User: The target is an Echinicola RNA polymerase sigma-70 factor, possibly one domain of it: MANSRSSDTELLELMASHNDQRAFNTIFDYYWDELYHLAIVKTSCPDLAQDLAHEVFINLWKYRKTIKVKATFSAYLATMLKYGFFRHLAKQDKESVKGDFLAEPYHEEHGFSIMEFNELYDKISQIKSSLPPRCKAIFEMNSFQQMSVEEIATNFKISSSTVRNQLARAREVFKEQLTEDVSLITLLAIFFH
The starting minibinder has 63 residues: GERERQARAFMERWVRFIRRRARETGDGESVQEALDTATILYAAYFPEFPPVFAEQWLALVRQ

Computed backbone of the complex, before any changes:
């Protein structure tokens, strides 16, 4: 009488807390077709699509104890798939650079880099504009004008401790908003793996 | 340690991306946007290391 379907939350807990391979196999059976279909749409290549979808489940098991699902689990897995796709593109790009031939002719894959970077840049610009004015000024002085904490503290007539707190606040805001944006997680993966 | 390796990998990948963007666009403004983004992201994700500024990114790109 196994007609009831365990919830994703229950399956994830069984995987993480009990290393439950049956819970993992259940997740695989539930989501394989969806992920493979998404990978086919992105790659137009069955072999690569299969590899990317398999990589999602390999990483799901490997990192099972640290997974934090904020939205639906389906969205989380789709994000992991996008992560794998961008990691593959970054690896492919590295393999194609073996000398001074970085000026290769442009092809249709250029749309990926230009459009996706524009989204990241727009988001960073929005976050920067949303910082409180003093926090933003301190961050910009340190990050772009190469001013030390001590120089900034003197400039604003505040303690170095206050400057450090403002810098930490700004950095935390960037990390929080960038890592909470599902569409940007996969872009950032290109640069962290 | 591990954080140092991650920071070096981050830098290598950004240098490669900036070179590619310079080649693809041929536009100084587009390259500057990438330099600024790398600067912000490195500061946010690797605060334990000294910041890497746009001129340092550019020097690495030109190697």
């Amino acid at each position: 009488m196994a007609n009831s379907r365990s919830s994703d939350t229950e399956l994830l807990e069984l995987m993480a807390s009990h290393n439950d391979q049956r819970a993992f196999n259940t997740i695989f059976d539930y989501y394989w077709d969806e992920l493979y279909h998404l990978a086919i749409v992105k790659t137009s290549c069955p072999d690569l699509a299969q590899d990317l979808a398999h990589e999602v489940f390999i990483n799901l098991w490997k990192y099972r104890k640290t997974i934090k699902v904020k939205a639906t689990f389906s969205a989380y897995l789709a994000t992991m798939l996008k992560y794998g796709f961008f990691r593959h593109l970054a690896k492919q790009d590295k393999e194609s650079v073996k000398g001074d031939f970085l000026a290769e002719p442009y092809h249709e894959e250029h749309g990926f880099s230009i459009m996706e970077f524009n989204e990241l840049y727009d988001k960073i610009s929005q976050i920067k504009s949303s910082l409180p004015p003093r926090c933003k000024a301190i961050f910009e002085m340190n990050s772009f004008q190469q001013m030390s904490v001590e120089e900034i503290a003197t400039n604003f007539k505040i303690s170095s401790s206050t400057v450090r707190n403002q810098l930490a606040r700004a950095r935390e805001v960037f990390k929080e908003q960038l890592t909470e944006d599902v569409s940007l997680i996969t872009l950032l993966a290109i640069f962290f793996h | 340690g591990e954080r140092e390796r991650q920071a070096r990998a981050f830098m290598e990948r950004w240098v490669r991306f900036i070179r590619r963007r310079a080649r693809e666009t041929g536009d100084g403004e587009s390259v500057q946007e990438a330099l600024d983004t790398a600067t912000i992201l490195y500061a946010a994700y690797f605060p334990e290391f000294p910041p890497v500024f746009a001129e340092q990114w550019l020097a690495l790109v030109r190697q």
Where do they meet?

Reply: On a largely hydrophobic surface. Binder helix 1 sets F10 against target F191 and F192, and W14 against target F117, L120 and F191. Helix 2 places I40 among target I124, F139, F144 and F174. Below, positions up to 63 are the binder's and higher ones the target's. All structures and binding effects here are computed, not measured.

User: The first candidate combines R20S and E55T. R20 grazes F112 and S113; E55, in helix 3, hydrogen-bonds to Q146. Pick the word for its predicted binding: stronger or weaker?

Reply: Neither; about equal, so the start remains the working design. The pose shifts, with S20 brushing H110. T55 keeps the Q146 bond, which may explain the tolerance.

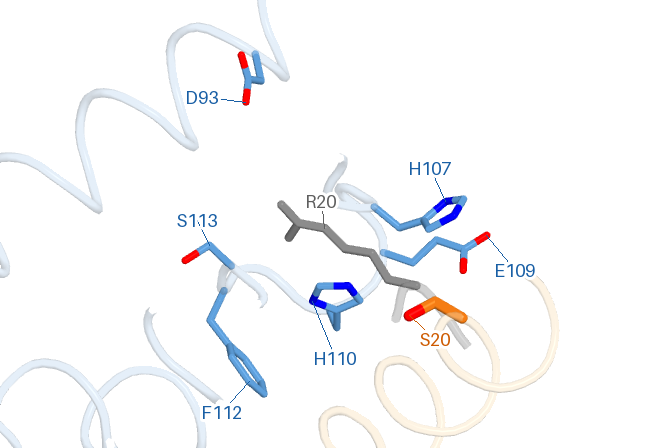
R20S, with the old side chain gray, the new one orange and target residues, including H110, F112 and S113, blue. Dashes in these pictures mark polar contacts in a single prediction; a bond that most other predictions lack is treated as absent in the text.

User: F10 rests on F191 and F192, and helix 2's L41 on I124 and L188. Would F10L with L41V bind more strongly or more weakly?

Reply: Far more weakly, the prediction says, and no reliable pose emerges. Shrinking both side chains probably underfills the hydrophobic interface, though their effects cannot be separated.

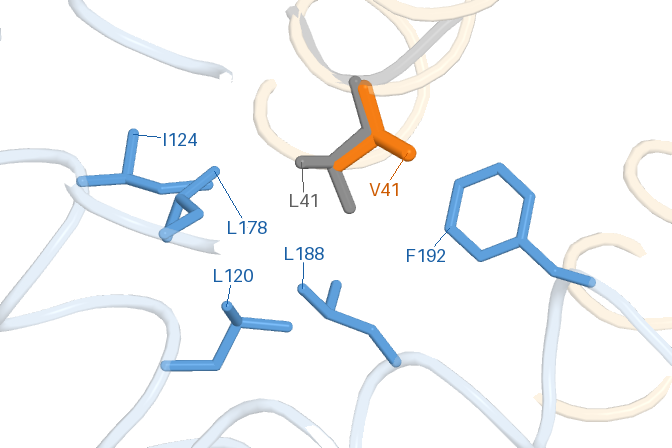
L41V overlaid on the earlier pose, near target I124, L178 and L188.

User: Loop residue F53 lies against S143 and Q146. How does F53T rank against the working design?

Reply: The working design is predicted to bind more strongly. The candidate cannot be placed with confidence, suggesting that this version of the binder relies on the ring's packing.

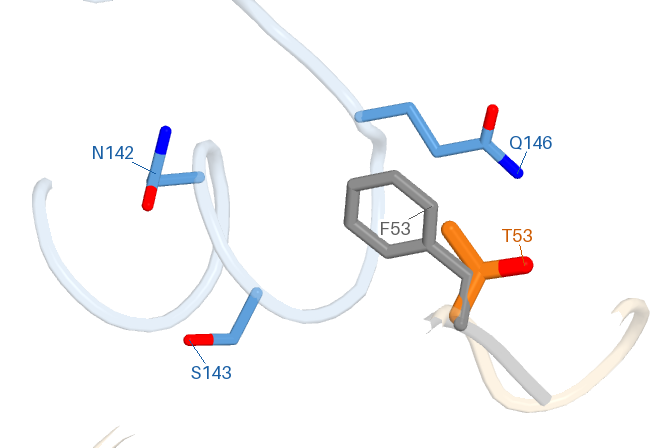
F53T overlaid on the earlier pose, near target N142, S143 and Q146.

User: R13 contacts F191 and bonds to the H193 backbone; T37 meets F117 and L120. Judge R13S with T37Y: does predicted binding drop?

Reply: Yes, it drops, leaving no dependable pose. Tyrosine may crowd helix 2's contact face, though the serine could also contribute.

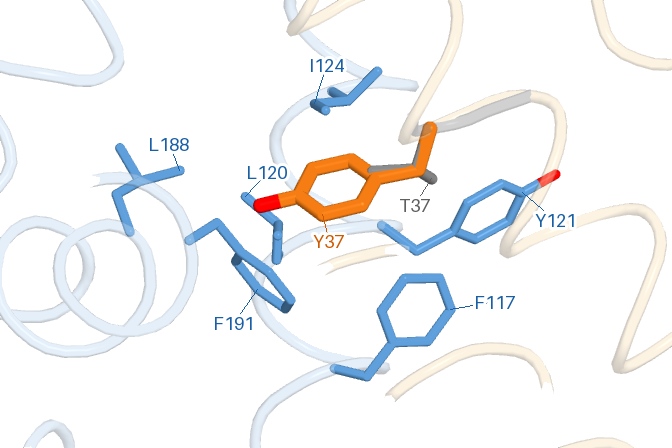
T37Y overlaid on the earlier pose, near target F117, L120 and Y121.

User: In helix 2, S30 has no stable contact, and A44 just reaches R171, F174 and K175. Is modelled binding stronger or weaker with S30L and A44V?

Reply: Stronger, and both enter the working design. V44 packs against F174 and K175, while a shifted pose brings A43 onto F139 and P47 onto R171. L30 finds no steady partner. Valine plausibly fills spare room, but neither substitution is tested alone.

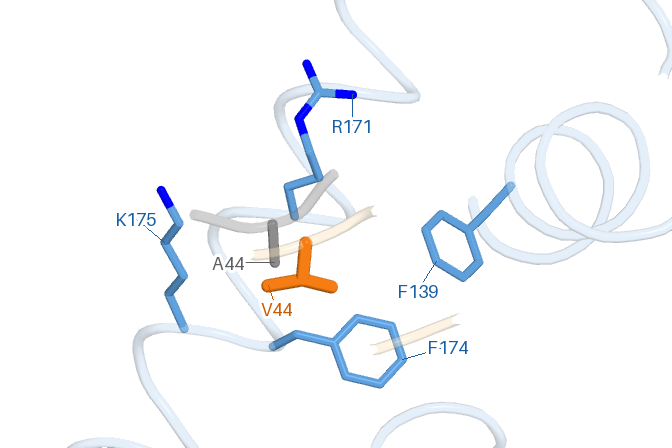
A44V beside target F139, R171, F174 and K175.

User: Helix 2's E33 lies against F117 and Y121. Would E33R make a stronger or weaker candidate?

Reply: Weaker, by the prediction. R33 keeps both contacts and bonds to N118, but the binder moves. R21 and L30 gain packing, while R13 loses F191, W14 loses L120 and F17 loses F117. Those losses probably outweigh the gains.

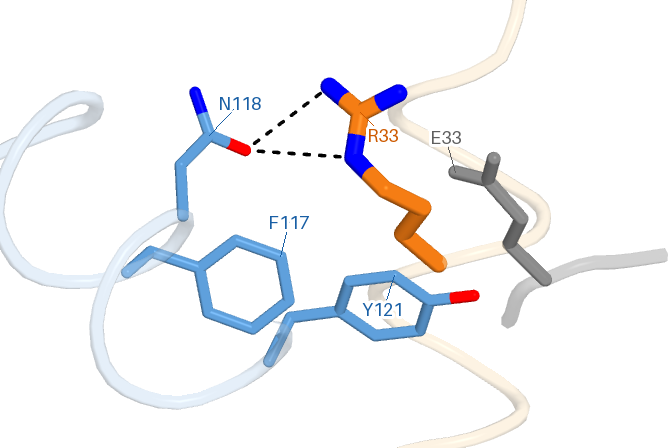
E33R beside target F117, N118 and Y121.

User: Helix 1's R16 forms a salt bridge with E108 and touches E109. Which is expected to bind more strongly, R16P or the working design?

Reply: Neither; they look equivalent, so R16 stays. The pose shifts and P16 makes no lasting contact, suggesting the salt bridge adds little. Proline usually strains a helix, yet no cost shows here.

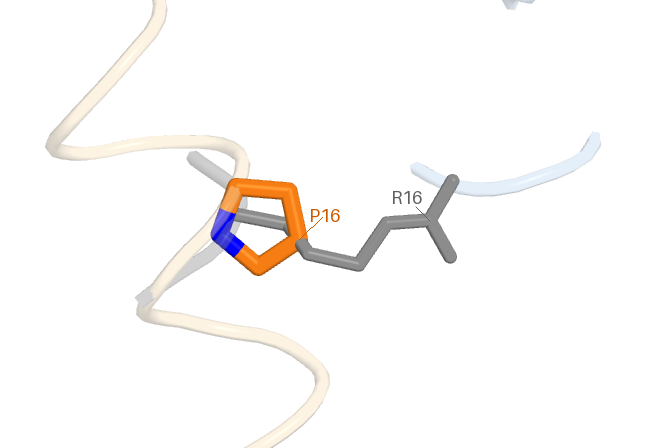
R16P, with the old binder overlaid on the new pose and no target residue near enough to draw.

User: A54, at the start of helix 3, has no steady contact. Does computed binding drop with A54P?

Reply: No, it climbs, and the working design takes P54. The binder shifts, and proline meets F144. Its ring likely adds hydrophobic contact while steadying the helix's first turn, where proline fits well.

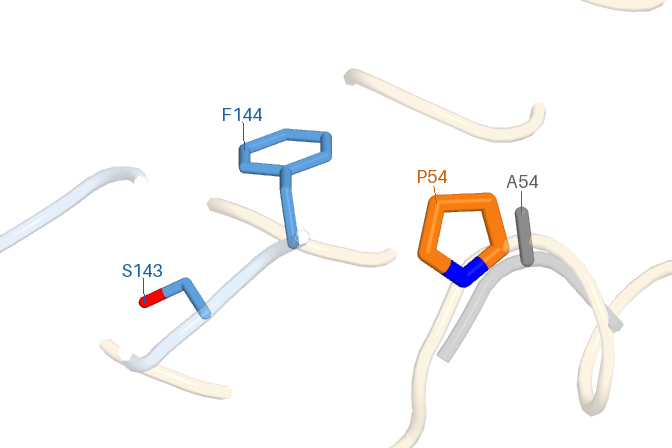
A54P beside target S143 and F144.

User: E33 still touches F117 and Y121. Which word fits predicted binding for E33W: stronger or weaker?

Reply: Weaker. W33 contacts and hydrogen-bonds to Y121 but leaves F117. In the altered pose, W14 loses F112 and R21 loses F117. Like arginine, tryptophan may be too large here.

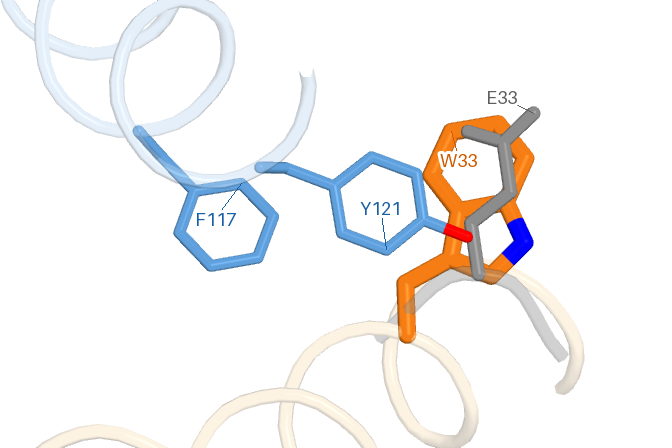
E33W beside target F117 and Y121.

User: R13 bonds to the I190 and H193 backbones and touches F191; R20 bonds to the E109 and F112 backbones. Would R13V with R20K be stronger or weaker?

Reply: Neither; predicted binding is equivalent, and the pair is not kept. V13 retains F191, K20 has no stable partner, and the repositioned Q6 bonds to the H193 backbone, perhaps compensating.

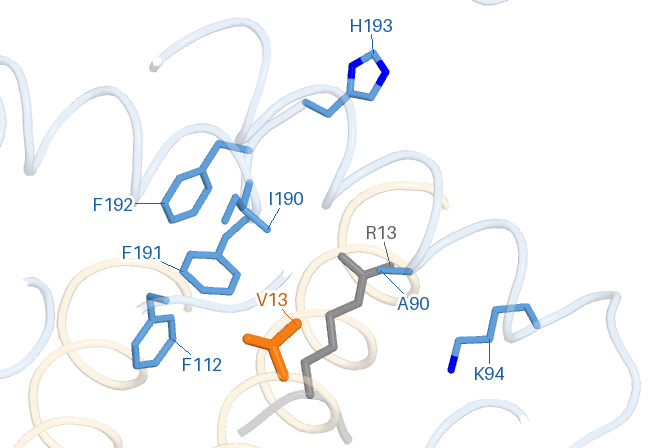
R13V near target I190, F191 and H193.

User: F53 now touches S143, F144 and Q146. Rank F53T against the current working design.

Reply: The candidate is predicted to bind more strongly and is carried forward. T53 keeps F144 and Q146, while a shift brings T39 onto S143 and P51 onto N142 and S143. This substitution hurt before S30L, A44V and A54P were present; with them, a smaller residue may let the loop settle closer.

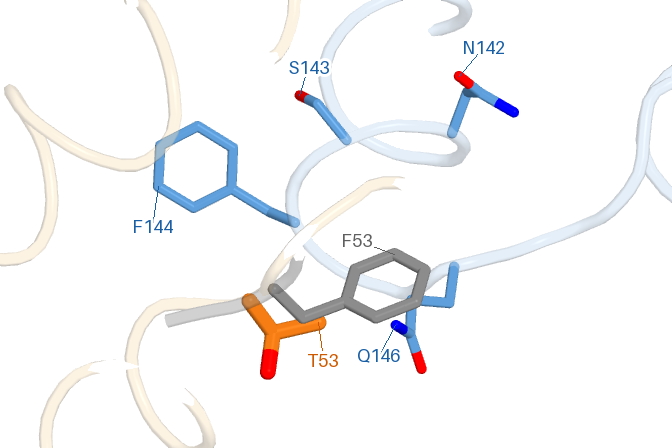
F53T beside target N142, S143, F144 and Q146.

User: R13 engages I190, F191 and H193; Y45, ending helix 2, contacts K175, L188 and F192. Judge R13Q with Y45I: does modelled binding drop?

Reply: No, it holds steady, and the working design stands. Q13 only brushes F112, and I45 meets F191 and F192. As the pose changes, F10, W14 and L41 lose some packing, but L41 gains L120 and A43's backbone bonds to R171, possibly an even trade.

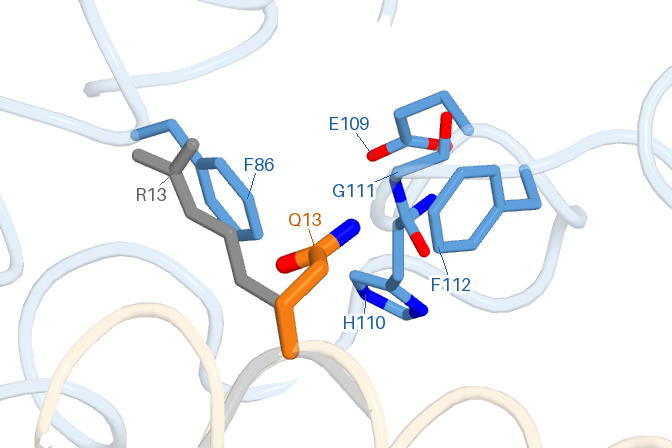
R13Q, with the old binder overlaid on the new pose, near target E109, H110 and F112.

User: Helix 1's R21 leans on F117, and E33 on F117 and Y121. With R21V and E33Q, is expected binding stronger or weaker?

Reply: Stronger, and both join the working design. V21 grazes I114, Q33 keeps both aromatic contacts, and L30 gains F117 as R20 gains packing with E109. Removing charges beside a hydrophobic patch may help, though neither substitution can claim the credit alone.

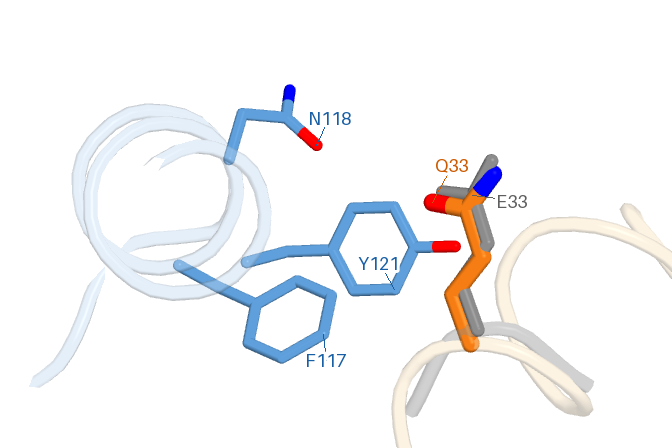
E33Q beside target F117, N118 and Y121.

User: I40 sits among I124, F139, F144 and F174; loop residue V52 skims S143 and Q146. Would I40V with V52E be stronger or weaker?

Reply: Weaker, the prediction suggests. V40 keeps the same neighbours and E52 skims S143, but T39 loses S143 and R20 loses E109. Valine may fill the pocket less well, or the added charge may be unfavorable.

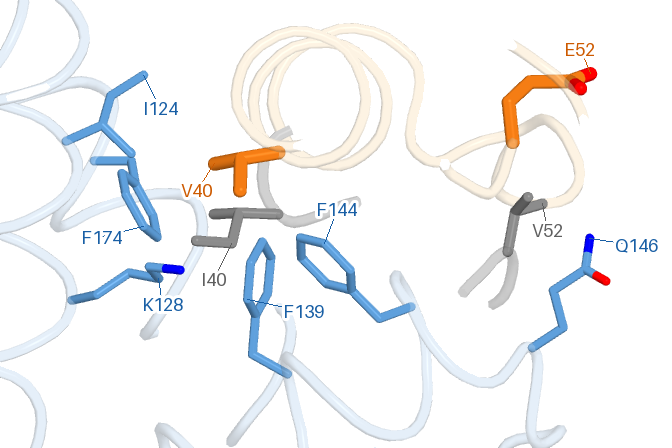
I40V and V52E with target I124, F139, F144, Q146 and F174.

User: L41 contacts I124 and L188. Which binds more strongly, L41Y or the working design?

Reply: The working design, by a large predicted margin. Y41 additionally reaches L120 and L178, and Y45 gains L188, while R20 loses E109. Touching more need not mean fitting better: the bulky ring and polar hydroxyl probably suit this aliphatic pocket poorly.

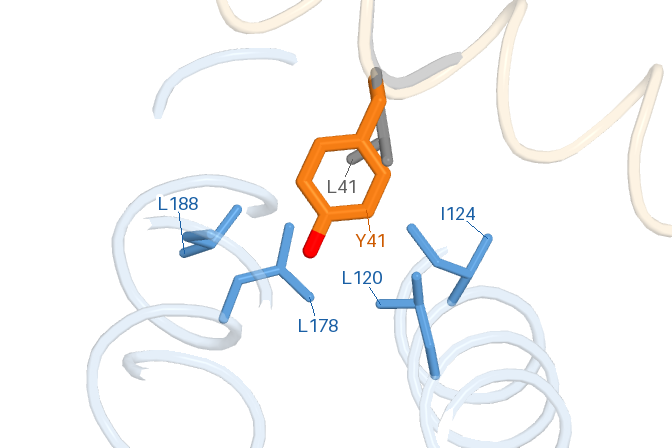
L41Y among target L120, I124, L178 and L188.

User: Helix 2's L35 has no regular contact, and helix 3's Q56 hydrogen-bonds to Q146. Does predicted binding drop with L35I and Q56P?

Reply: Yes, it drops. The pose shifts, and neither new residue holds a contact. The lost bond may matter, or either substitution may disturb its helix.

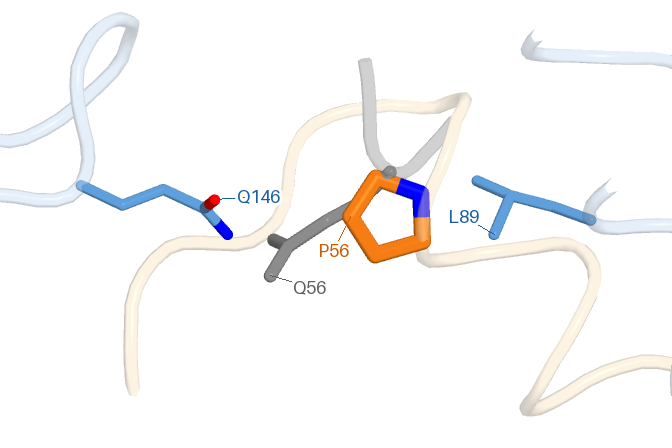
Q56P, with the old binder overlaid on the new pose, near target L89 and Q146.

User: Y45 now rests on K175, L178 and F192. Pick the word for Y45F's computed binding: stronger or weaker?

Reply: Neither; about equal, so Y45 stays. F45 keeps the same partners, suggesting the hydroxyl is dispensable.

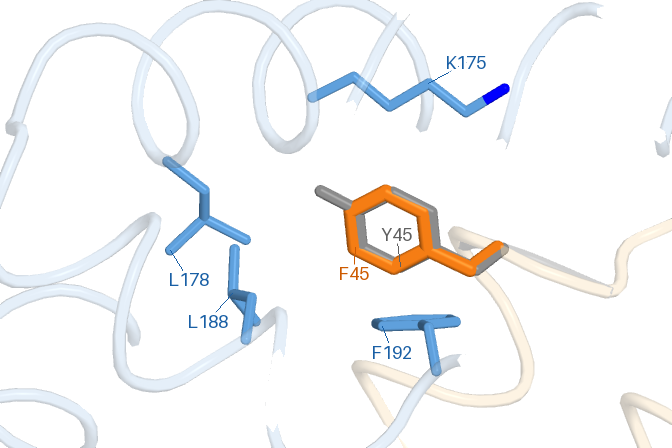
Y45F, with the old binder overlaid on the new pose, near target K175, L178 and F192.

User: R13 forms a salt bridge with E108, bonds to the I190 backbone and touches F191 and H193. Would R13N be stronger or weaker?

Reply: Neither; it is predicted to be equivalent, and R13 remains. N13 touches F191 and bonds to the I190 and F191 backbones, while F10 adds a backbone bond to F191. These may offset the lost salt bridge.

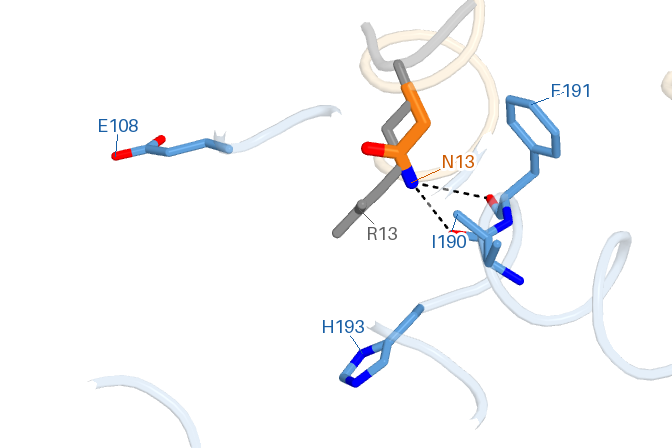
R13N beside target E108, I190, F191 and H193.

User: Which design is best overall?

Reply: The one carrying R21V, S30L, E33Q, A44V, F53T and A54P, which has a confidently modelled interface and is predicted to bind far better than the start: GERERQARAFMERWVRFIRRVARETGDGELVQQALDTATILYAVYFPEFPPVTPEQWLALVRQ

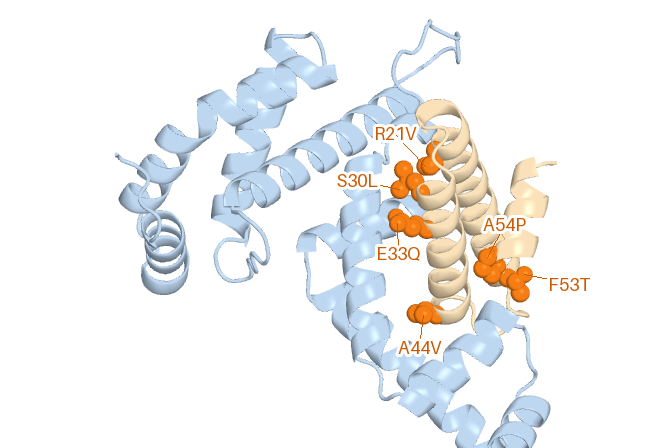
The final complex, with the target pale blue, the binder pale orange and side chains that differ from the start as orange spheres.

User: What does this target want from a binder?

Reply: The predictions favor a closely fitted hydrophobic face. Binder aromatics F10, W14 and F17 cover target F112, F117, F191 and F192. Aliphatic I40, L41 and V44 fit the surface around target I124, F139, F174 and L188, with tyrosine or phenylalanine at 45. Near target F144 and Q146, they favor P54 and, in that later setting, T53, with Q56 supplying a hydrogen bond. Near target F117, they favor uncharged V21 and Q33 together. The arginines at 13, 16 and 20 appear replaceable despite their polar contacts.

The predictions argue against arginine or tryptophan at 33 and especially tyrosine at 41. Paired substitutions also suggest, less directly, avoiding smaller residues at 10, 40 and 41, a large ring at 37 and proline at 56.